The starting design was a 92-residue helical minibinder modelled against an RNA pyrophosphohydrolase from Rhodospirillales.

Target sequence: MSKSGDQYRPCVAIALFDPKGRVLVAERNDMSEAAWQLPQGGIDDGETAPIAALRELTEEIGTSAATPMAEVGDWINYDFPGQAANKIWRGRYRGQRVKMLAFRFTGSDADINLDTDSPEFRSWRWAELEELPGLIVPFKRVLYEAAVSEFTPLRDALRDHP

Starting design: GEEEEEELDEELFEELEELLNGDDFDQIMDIAIELSELSPSLSPKTLVEAILAYAKKKKDKEFREKYRELLKKAKENPNEETIKELFDFIMQ

In silico complex, binder last:
Amino acid sequence: MSKSGDQYRPCVAIALFDPKGRVLVAERNDMSEAAWQLPQGGIDDGETAPIAALRELTEEIGTSAATPMAEVGDWINYDFPGQAANKIWRGRYRGQRVKMLAFRFTGSDADINLDTDSPEFRSWRWAELEELPGLIVPFKRVLYEAAVSEFTPLRDALRDHP
Amino acid sequence: GEEEEEELDEELFEELEELLNGDDFDQIMDIAIELSELSPSLSPKTLVEAILAYAKKKKDKEFREKYRELLKKAKENPNEETIKELFDFIMQ
């Protein structure tokens, strides 16, 4: 086997903050229940995490009107549920390794357009940062717990300096 | 039919690999996980066939809305009829 099940696919997840310190969440268009998540996607070969994040914002919500604020220092891994992961790719990926980034939104709500070339989301809203762990599927929850832990000071600073 | 075949043949695996190397990895993986949890005895071949069929149709909004409706129905009341209705829809 030239590939192993120990690999984690590298990706970014983006906490996009408005001037009031709320974070953009978007509702998946392919889930049975309302499943709200941060924009996220894979990092291409040779791409830095901030560059990938801006590309993913354009691809998923139609705008990259955003400036970087922070990133979590370490990658955060999550595993796919084991049986599902093994059925379709012969154990090739164990899960994903995620770089969490915070960006300040510099556009307006009108700039957000979910009708992209390959739509992933059906609706979006501003949410409180603390809502995030309760919005995501359980096996990804560790990502959003980290976002709350690491980005609460940034959220508070945005509210003090709108 | 090869409804009892549990192994993924090489042609289907190559199609899946091309799909997973594209822009839709996260969506495809999440759907695969959800369908597998709904029907744990589903063969790898049937799962991949459903994933490939979904991928061909997912840009159609009417398809996505009906898929979500049938998926919700199957998850709320998982039985042979609701699961079959979902997979028949995907494969059409």

The binder's first and third helices lay against the target's Lys87, Ile88 and Trp89. Its second helix ran past the target's Arg9, Phe80 and Phe139, and its fourth met the target loop from Asn29 to Ser32. All structures and binding changes here were computed, and none was observed in an experiment.

The first step examined Asp23Ser, in the loop before the binder's second helix, where the aspartate had no lasting contact with the target. Predicted binding was enhanced, and this became the working design. The serine grazed the target's Glu59, Ser118 and Glu120, so the benefit probably came from removing a negative charge near acidic side chains.

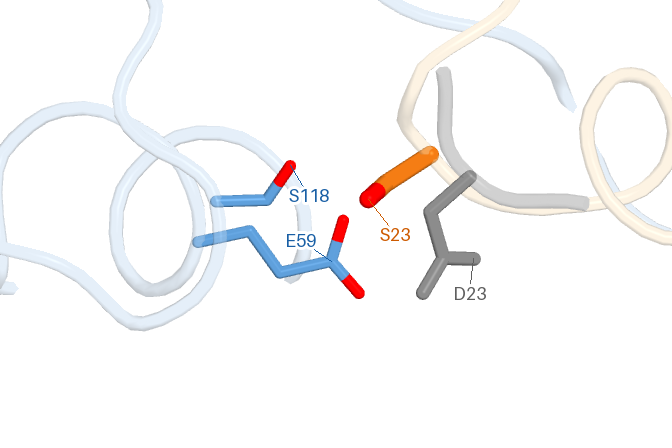
Asp23Ser near the target's Glu59 and Ser118, with the old side chain gray, the new one orange and target residues blue. The close-ups each come from a single predicted structure, whose polar contacts are dashed; a bond that most other predictions lack is treated as absent in the text.

Next came Gln27Thr in the second helix, where the glutamine hydrogen-bonded to the target's Asn29 and Asp30 and leaned on Glu120. The binder was now predicted to bind less readily, so the substitution was dropped. Threonine made only glancing contacts and lost the hydrogen bonds, presumably because its short, branched side chain could not reach as far.

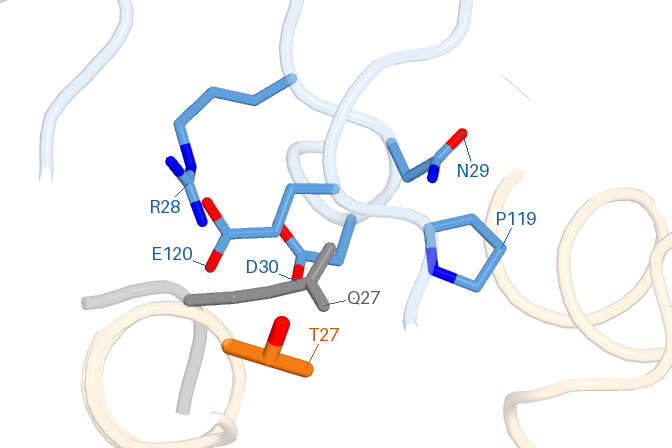
Gln27Thr with the target's Arg28, Asn29, Asp30 and Glu120.

Phe25Met replaced a second-helix ring that sat among the target's Arg9, Phe80, Trp89, Tyr93 and Gln96. The model rated the variant about as potent a binder as the working design, and phenylalanine stayed. Methionine kept only the contact with Arg9. The contacts did not explain why losing so much packing cost so little.

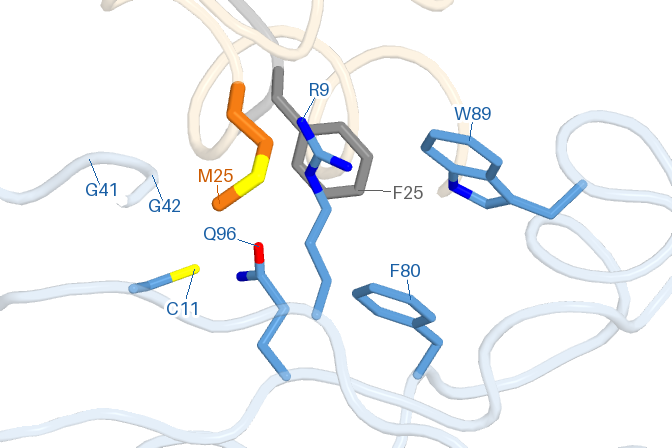
Phe25Met with the target's Arg9, Phe80, Trp89 and Gln96.

Asp26Ala + Lys58Arg changed two polar positions. The binder's Asp26 had a salt bridge to the target's Arg9 and hydrogen bonds to Gln40 and Gln96, while its Lys58, in the third helix, bonded to the target's Ser118 and the backbone of Pro119. Set against the working design, the variant was inferior in predicted binding and was discarded. Both new side chains merely brushed the target, so either set of lost bonds could have been responsible.

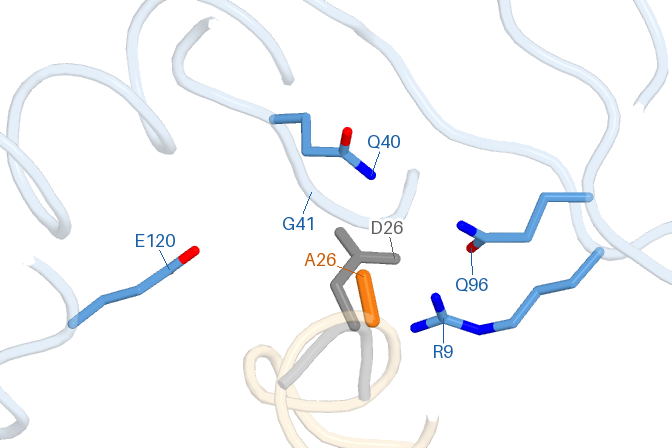
Asp26Ala with the target's Arg9, Gln40 and Gln96.

Asp26Leu + Lys72Ser replaced the same aspartate along with a fourth-helix lysine that touched the target's Ser32 and paired with its Glu33. In modelled binding this was a setback, and neither substitution was kept. Leucine rested against the target's Gln40 but could not hydrogen-bond, and serine gave up the salt bridge. Suspicion of position 26 grew, although the second substitution again clouded the verdict.

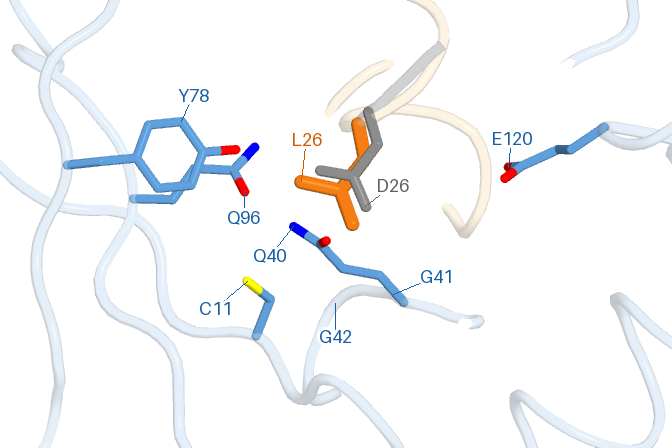
Asp26Leu with the target's Gln40, Gly41, Tyr78 and Gln96.

Gln27Asn revisited the glutamine that bonded to the target's Asn29 and Asp30, keeping its amide but shortening it by one carbon. Computed binding was diminished, and glutamine remained. Asparagine held the hydrogen bond to Asp30 but lost Asn29 and the packing against Glu120. Together with the threonine result, this suggested that the site needed length as well as polarity.

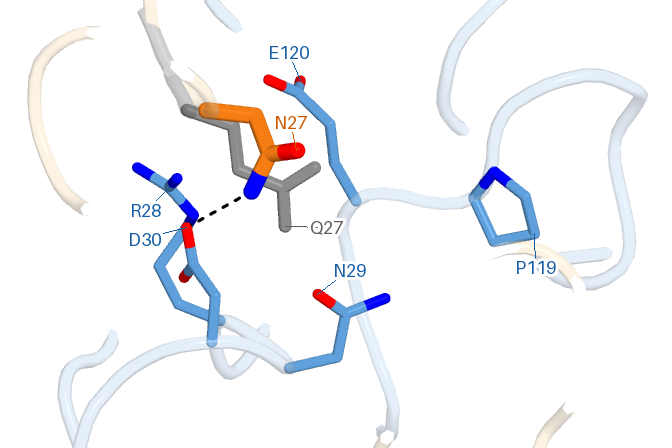
Gln27Asn with the target's Asn29, Asp30 and Glu120.

Arg68Gln altered a fourth-helix residue that lay along the target's Asn29, Asp30 and Arg122 and bonded to the backbone of Met31. The binder was then expected to engage the target less readily, so arginine was retained. Glutamine preserved the backbone bond and even added one to Arg122, removing a pairing of like charges. The arginine's charge may nevertheless have been useful near the target's Asp30 and Glu27, the latter its salt-bridge partner in the starting model.

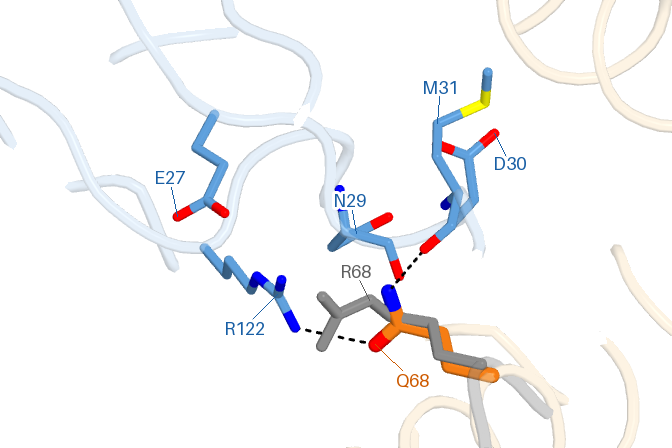
Arg68Gln with the target's Glu27, Asn29, Asp30, Met31 and Arg122.

Leu20Ala + Asp30Asn followed. The binder's Leu20, in the first helix, touched the target's Trp89. The binder's Asp30, in the second, formed salt bridges with the target's Arg28 and Lys140 and lay against Met31. The pair made the binder more potent in the prediction and was carried into the working design. Alanine still reached Trp89, and asparagine still rested against Arg28 and Met31, without the salt bridges. Shedding a charge near the target's own Asp30 may have helped, as may reduced bulk beside Trp89, but neither substitution was tested alone.

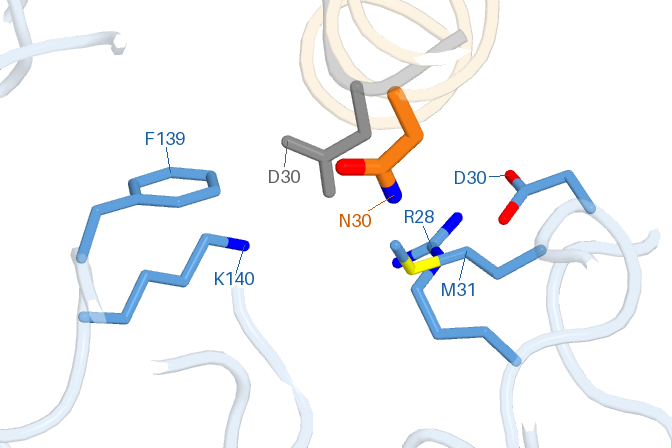
Asp30Asn with the target's Arg28, Asp30, Met31 and Lys140.

Asp9Ile + Lys75Arg involved two peripheral residues, a loop aspartate that skimmed the target's Arg90 and a fourth-helix lysine that skimmed its Ser32. Compared with the new working design, predicted binding was indistinguishable, and the pair was not adopted. Isoleucine made no lasting contact, while arginine gained a hydrogen bond to Ser32. Such a bond at an exposed edge probably offered little over bonding to water.

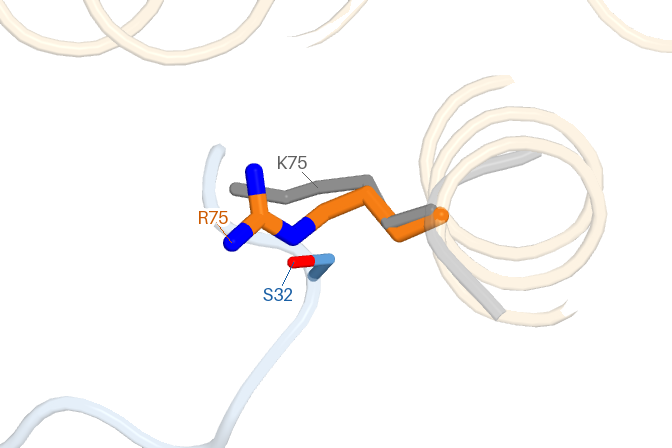
Lys75Arg with the target's Ser32.

Ala55Met enlarged a third-helix residue that had no stable contact with the target. It was neither a gain nor a loss in computed binding, and alanine stayed. Methionine found no partner either. The binder's nearby Lys59 lost its contacts with the target's Asp115, Thr116 and Pro119, a hint that these contributed little.

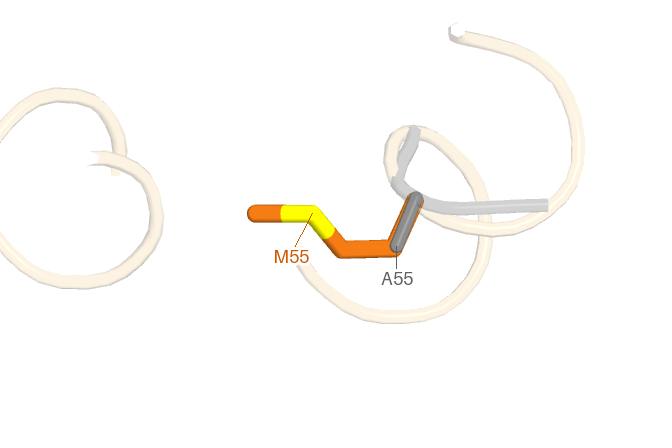
Ala55Met, with no target residue close enough to be drawn.

The next step examined Asp26Tyr + Arg68Asn. In the working design, the binder's Asp26 bonded to the target's Gln96, and its Arg68 paired with the target's Glu27, bonded to the Met31 backbone and lay against Arg122. Predicted binding was greatly diminished, and the pair was rejected. Tyrosine instead contacted the target's Arg28 and Lys140, while asparagine bonded to the backbone of Asn29 and Met31 but lost the salt bridge. The binder's Ile33 also lost touch with the target's Phe139. Either substitution could have contributed to the drop.

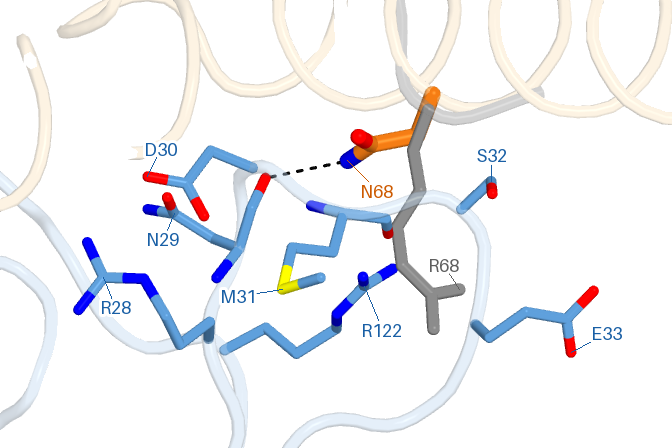
Arg68Asn with the target's Asn29, Asp30, Met31 and Arg122.

Ala20Leu + Arg68Asn replaced that arginine again and restored leucine where the binder's Ala20 touched the target's Trp89. The binder was predicted to bind far less readily, and the working design stood. Leucine also touched Trp89, and asparagine again made backbone bonds without reaching Glu27. Arg68Asn was common to both large losses, which, along with the glutamine result, pointed toward a need for a long, positive side chain, though the returning leucine may have added to the cost.

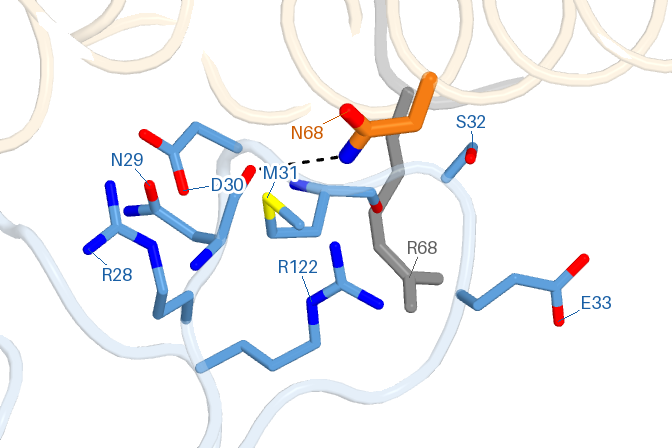
Arg68Asn, from the variant also carrying Ala20Leu, with the target's Asn29, Asp30, Met31 and Arg122.

Asp9Ile was then tried alone, removing the loop aspartate's slight contact with the target's Arg90. The model judged the binder about equally potent, and the substitution was left out. Isoleucine again had no steady partner. This suggested that Lys75Arg had also been close to neutral in the earlier pair.

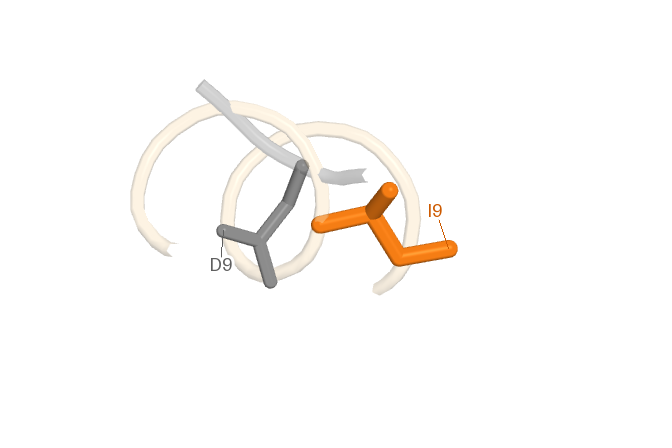
Asp9Ile, with no target residue near enough to show.

Phe13Gln + Ser36Glu changed a first-helix ring resting on the target's Trp89 and Arg90, and a second-helix serine just within reach of its Ala84 and Lys87. Beside the working design, the variant's computed binding was much the same, so it was not taken forward. Glutamine kept only faint contacts, whereas glutamate formed a salt bridge with Lys87 and lay against Gln83 and Ala84. A loss and a gain may have cancelled, or both may have been small.

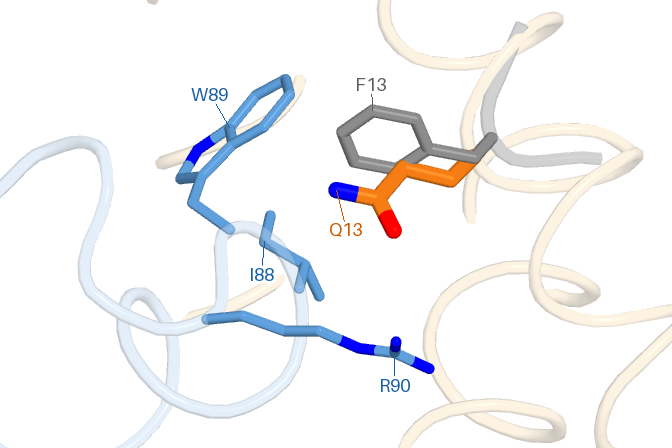
Phe13Gln with the target's Ile88, Trp89 and Arg90.

Asp9Ala + Phe25Lys replaced the aspartate near the target's Arg90 and the ring nestled between its Arg9 and its aromatic residues. For predicted binding this was a move backward, and the pair was dropped. Alanine had no lasting contact. Lysine still touched Trp89 and Tyr93 but lost Phe80 and Gln96, and it put a positive charge beside Arg9. Since position 9 had tolerated isoleucine and position 25 methionine, that charge was the likeliest cause.

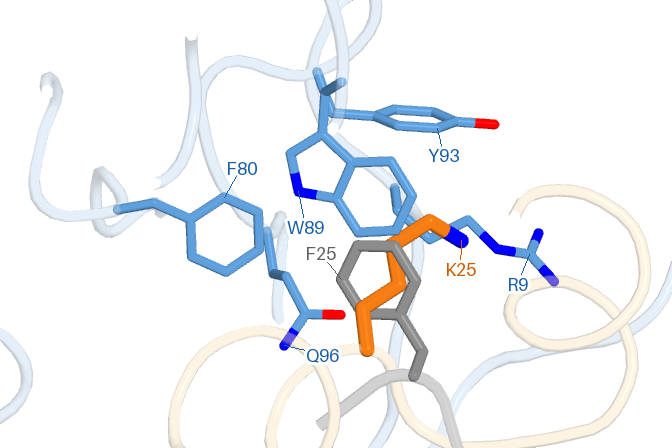
Phe25Lys with the target's Arg9, Phe80, Trp89, Tyr93 and Gln96.

Pro44Ser was examined at the start of the third helix, where proline leaned against the target's Lys87. Modelled binding was essentially unaffected, and proline was kept. Serine hydrogen-bonded to the Lys87 backbone, apparently trading a small packing contact for a polar one of similar worth.

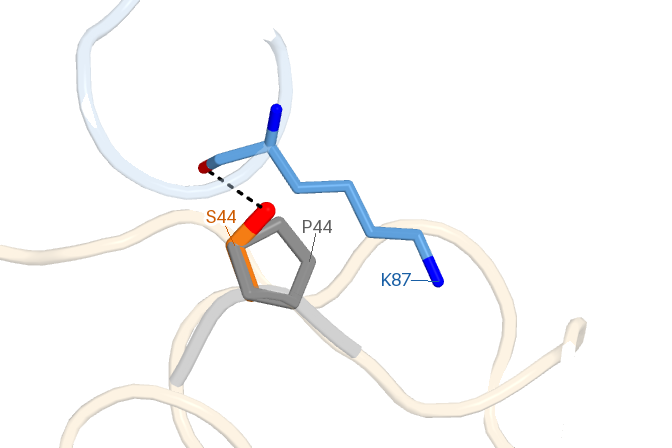
Pro44Ser with the target's Lys87.

Ser41Asp + Lys59Tyr changed two binder loops. The serine grazed the target's Lys87, while the lysine paired with its Asp115, bonded to the Thr116 backbone and touched Pro119. The binder was expected to bind about as before, and neither substitution was retained. Aspartate still only grazed Lys87, and tyrosine lay against the target's Asp117 and Ser118. The lysine's salt bridge thus seemed dispensable, as Ala55Met had hinted.

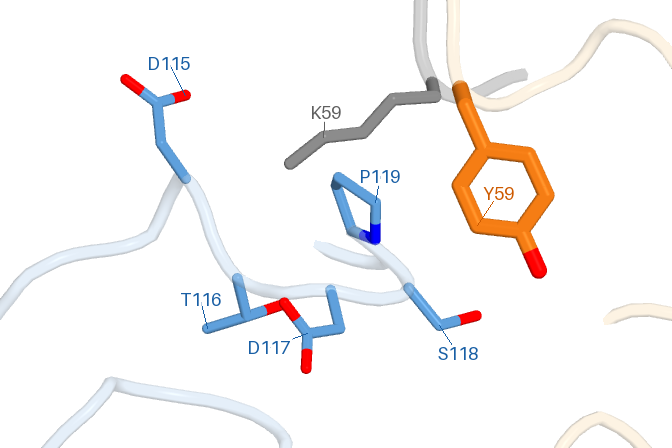
Lys59Tyr with the target loop from Asp115 to Pro119.

Glu10Met removed a first-helix glutamate that formed a salt bridge with the target's Arg90. Predicted potency stayed about level with the working design, which was left unchanged. Methionine made no stable contact, so this ion pair, probably exposed to solvent, appeared to add little.

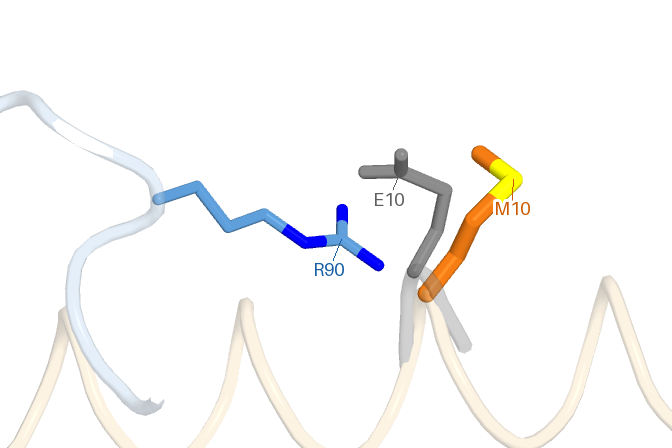
Glu10Met with the target's Arg90.

The best design overall carried Leu20Ala + Asp23Ser + Asp30Asn. It was predicted to bind far better than the starting design, with a confidently modelled interface.

Final design: GEEEEEELDEELFEELEELANGSDFDQIMNIAIELSELSPSLSPKTLVEAILAYAKKKKDKEFREKYRELLKKAKENPNEETIKELFDFIMQ

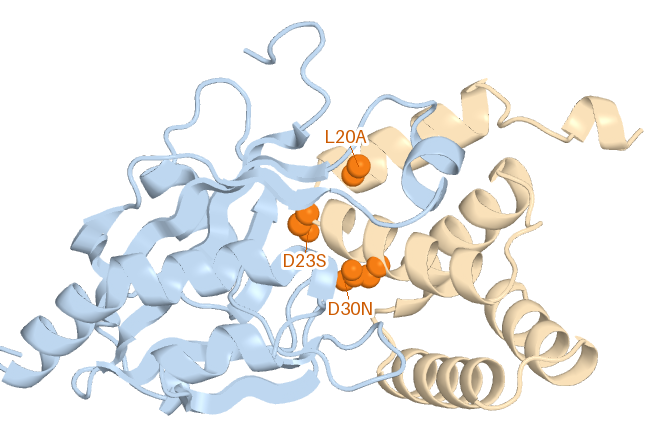
The final complex, with the target pale blue, the binder pale orange and the side chains that differ from the start as orange spheres.

The predictions favored a binder with long side chains facing the target's loop around Asn29 to Met31: glutamine at binder position 27 and arginine at 68. Shorter polar replacements fared worse even when they still made hydrogen bonds. Aspartate at 26, facing the target's Arg9 and Gln96, also looked worth keeping, although it was only ever replaced alongside another residue. Position 25 accepted phenylalanine or methionine, and a positive charge there, beside the target's Arg9, seemed best avoided.

The modelled gains came with neutral residues in place of aspartates near acidic parts of the target: serine at 23, and asparagine at 30 in combination with alanine at 20. In the final model, the binder's Leu16, Met29, Ile33, Leu47, Val48 and Ile51 supplied hydrophobic packing across the target's Phe80, Ile88, Trp89 and Phe139, but these positions were never varied. Substitutions at binder positions 9, 10, 41, 44, 55, 59 and 75 made little predicted difference, so adding or preserving contacts at the rim counted for less than matching reach and charge at the sensitive sites.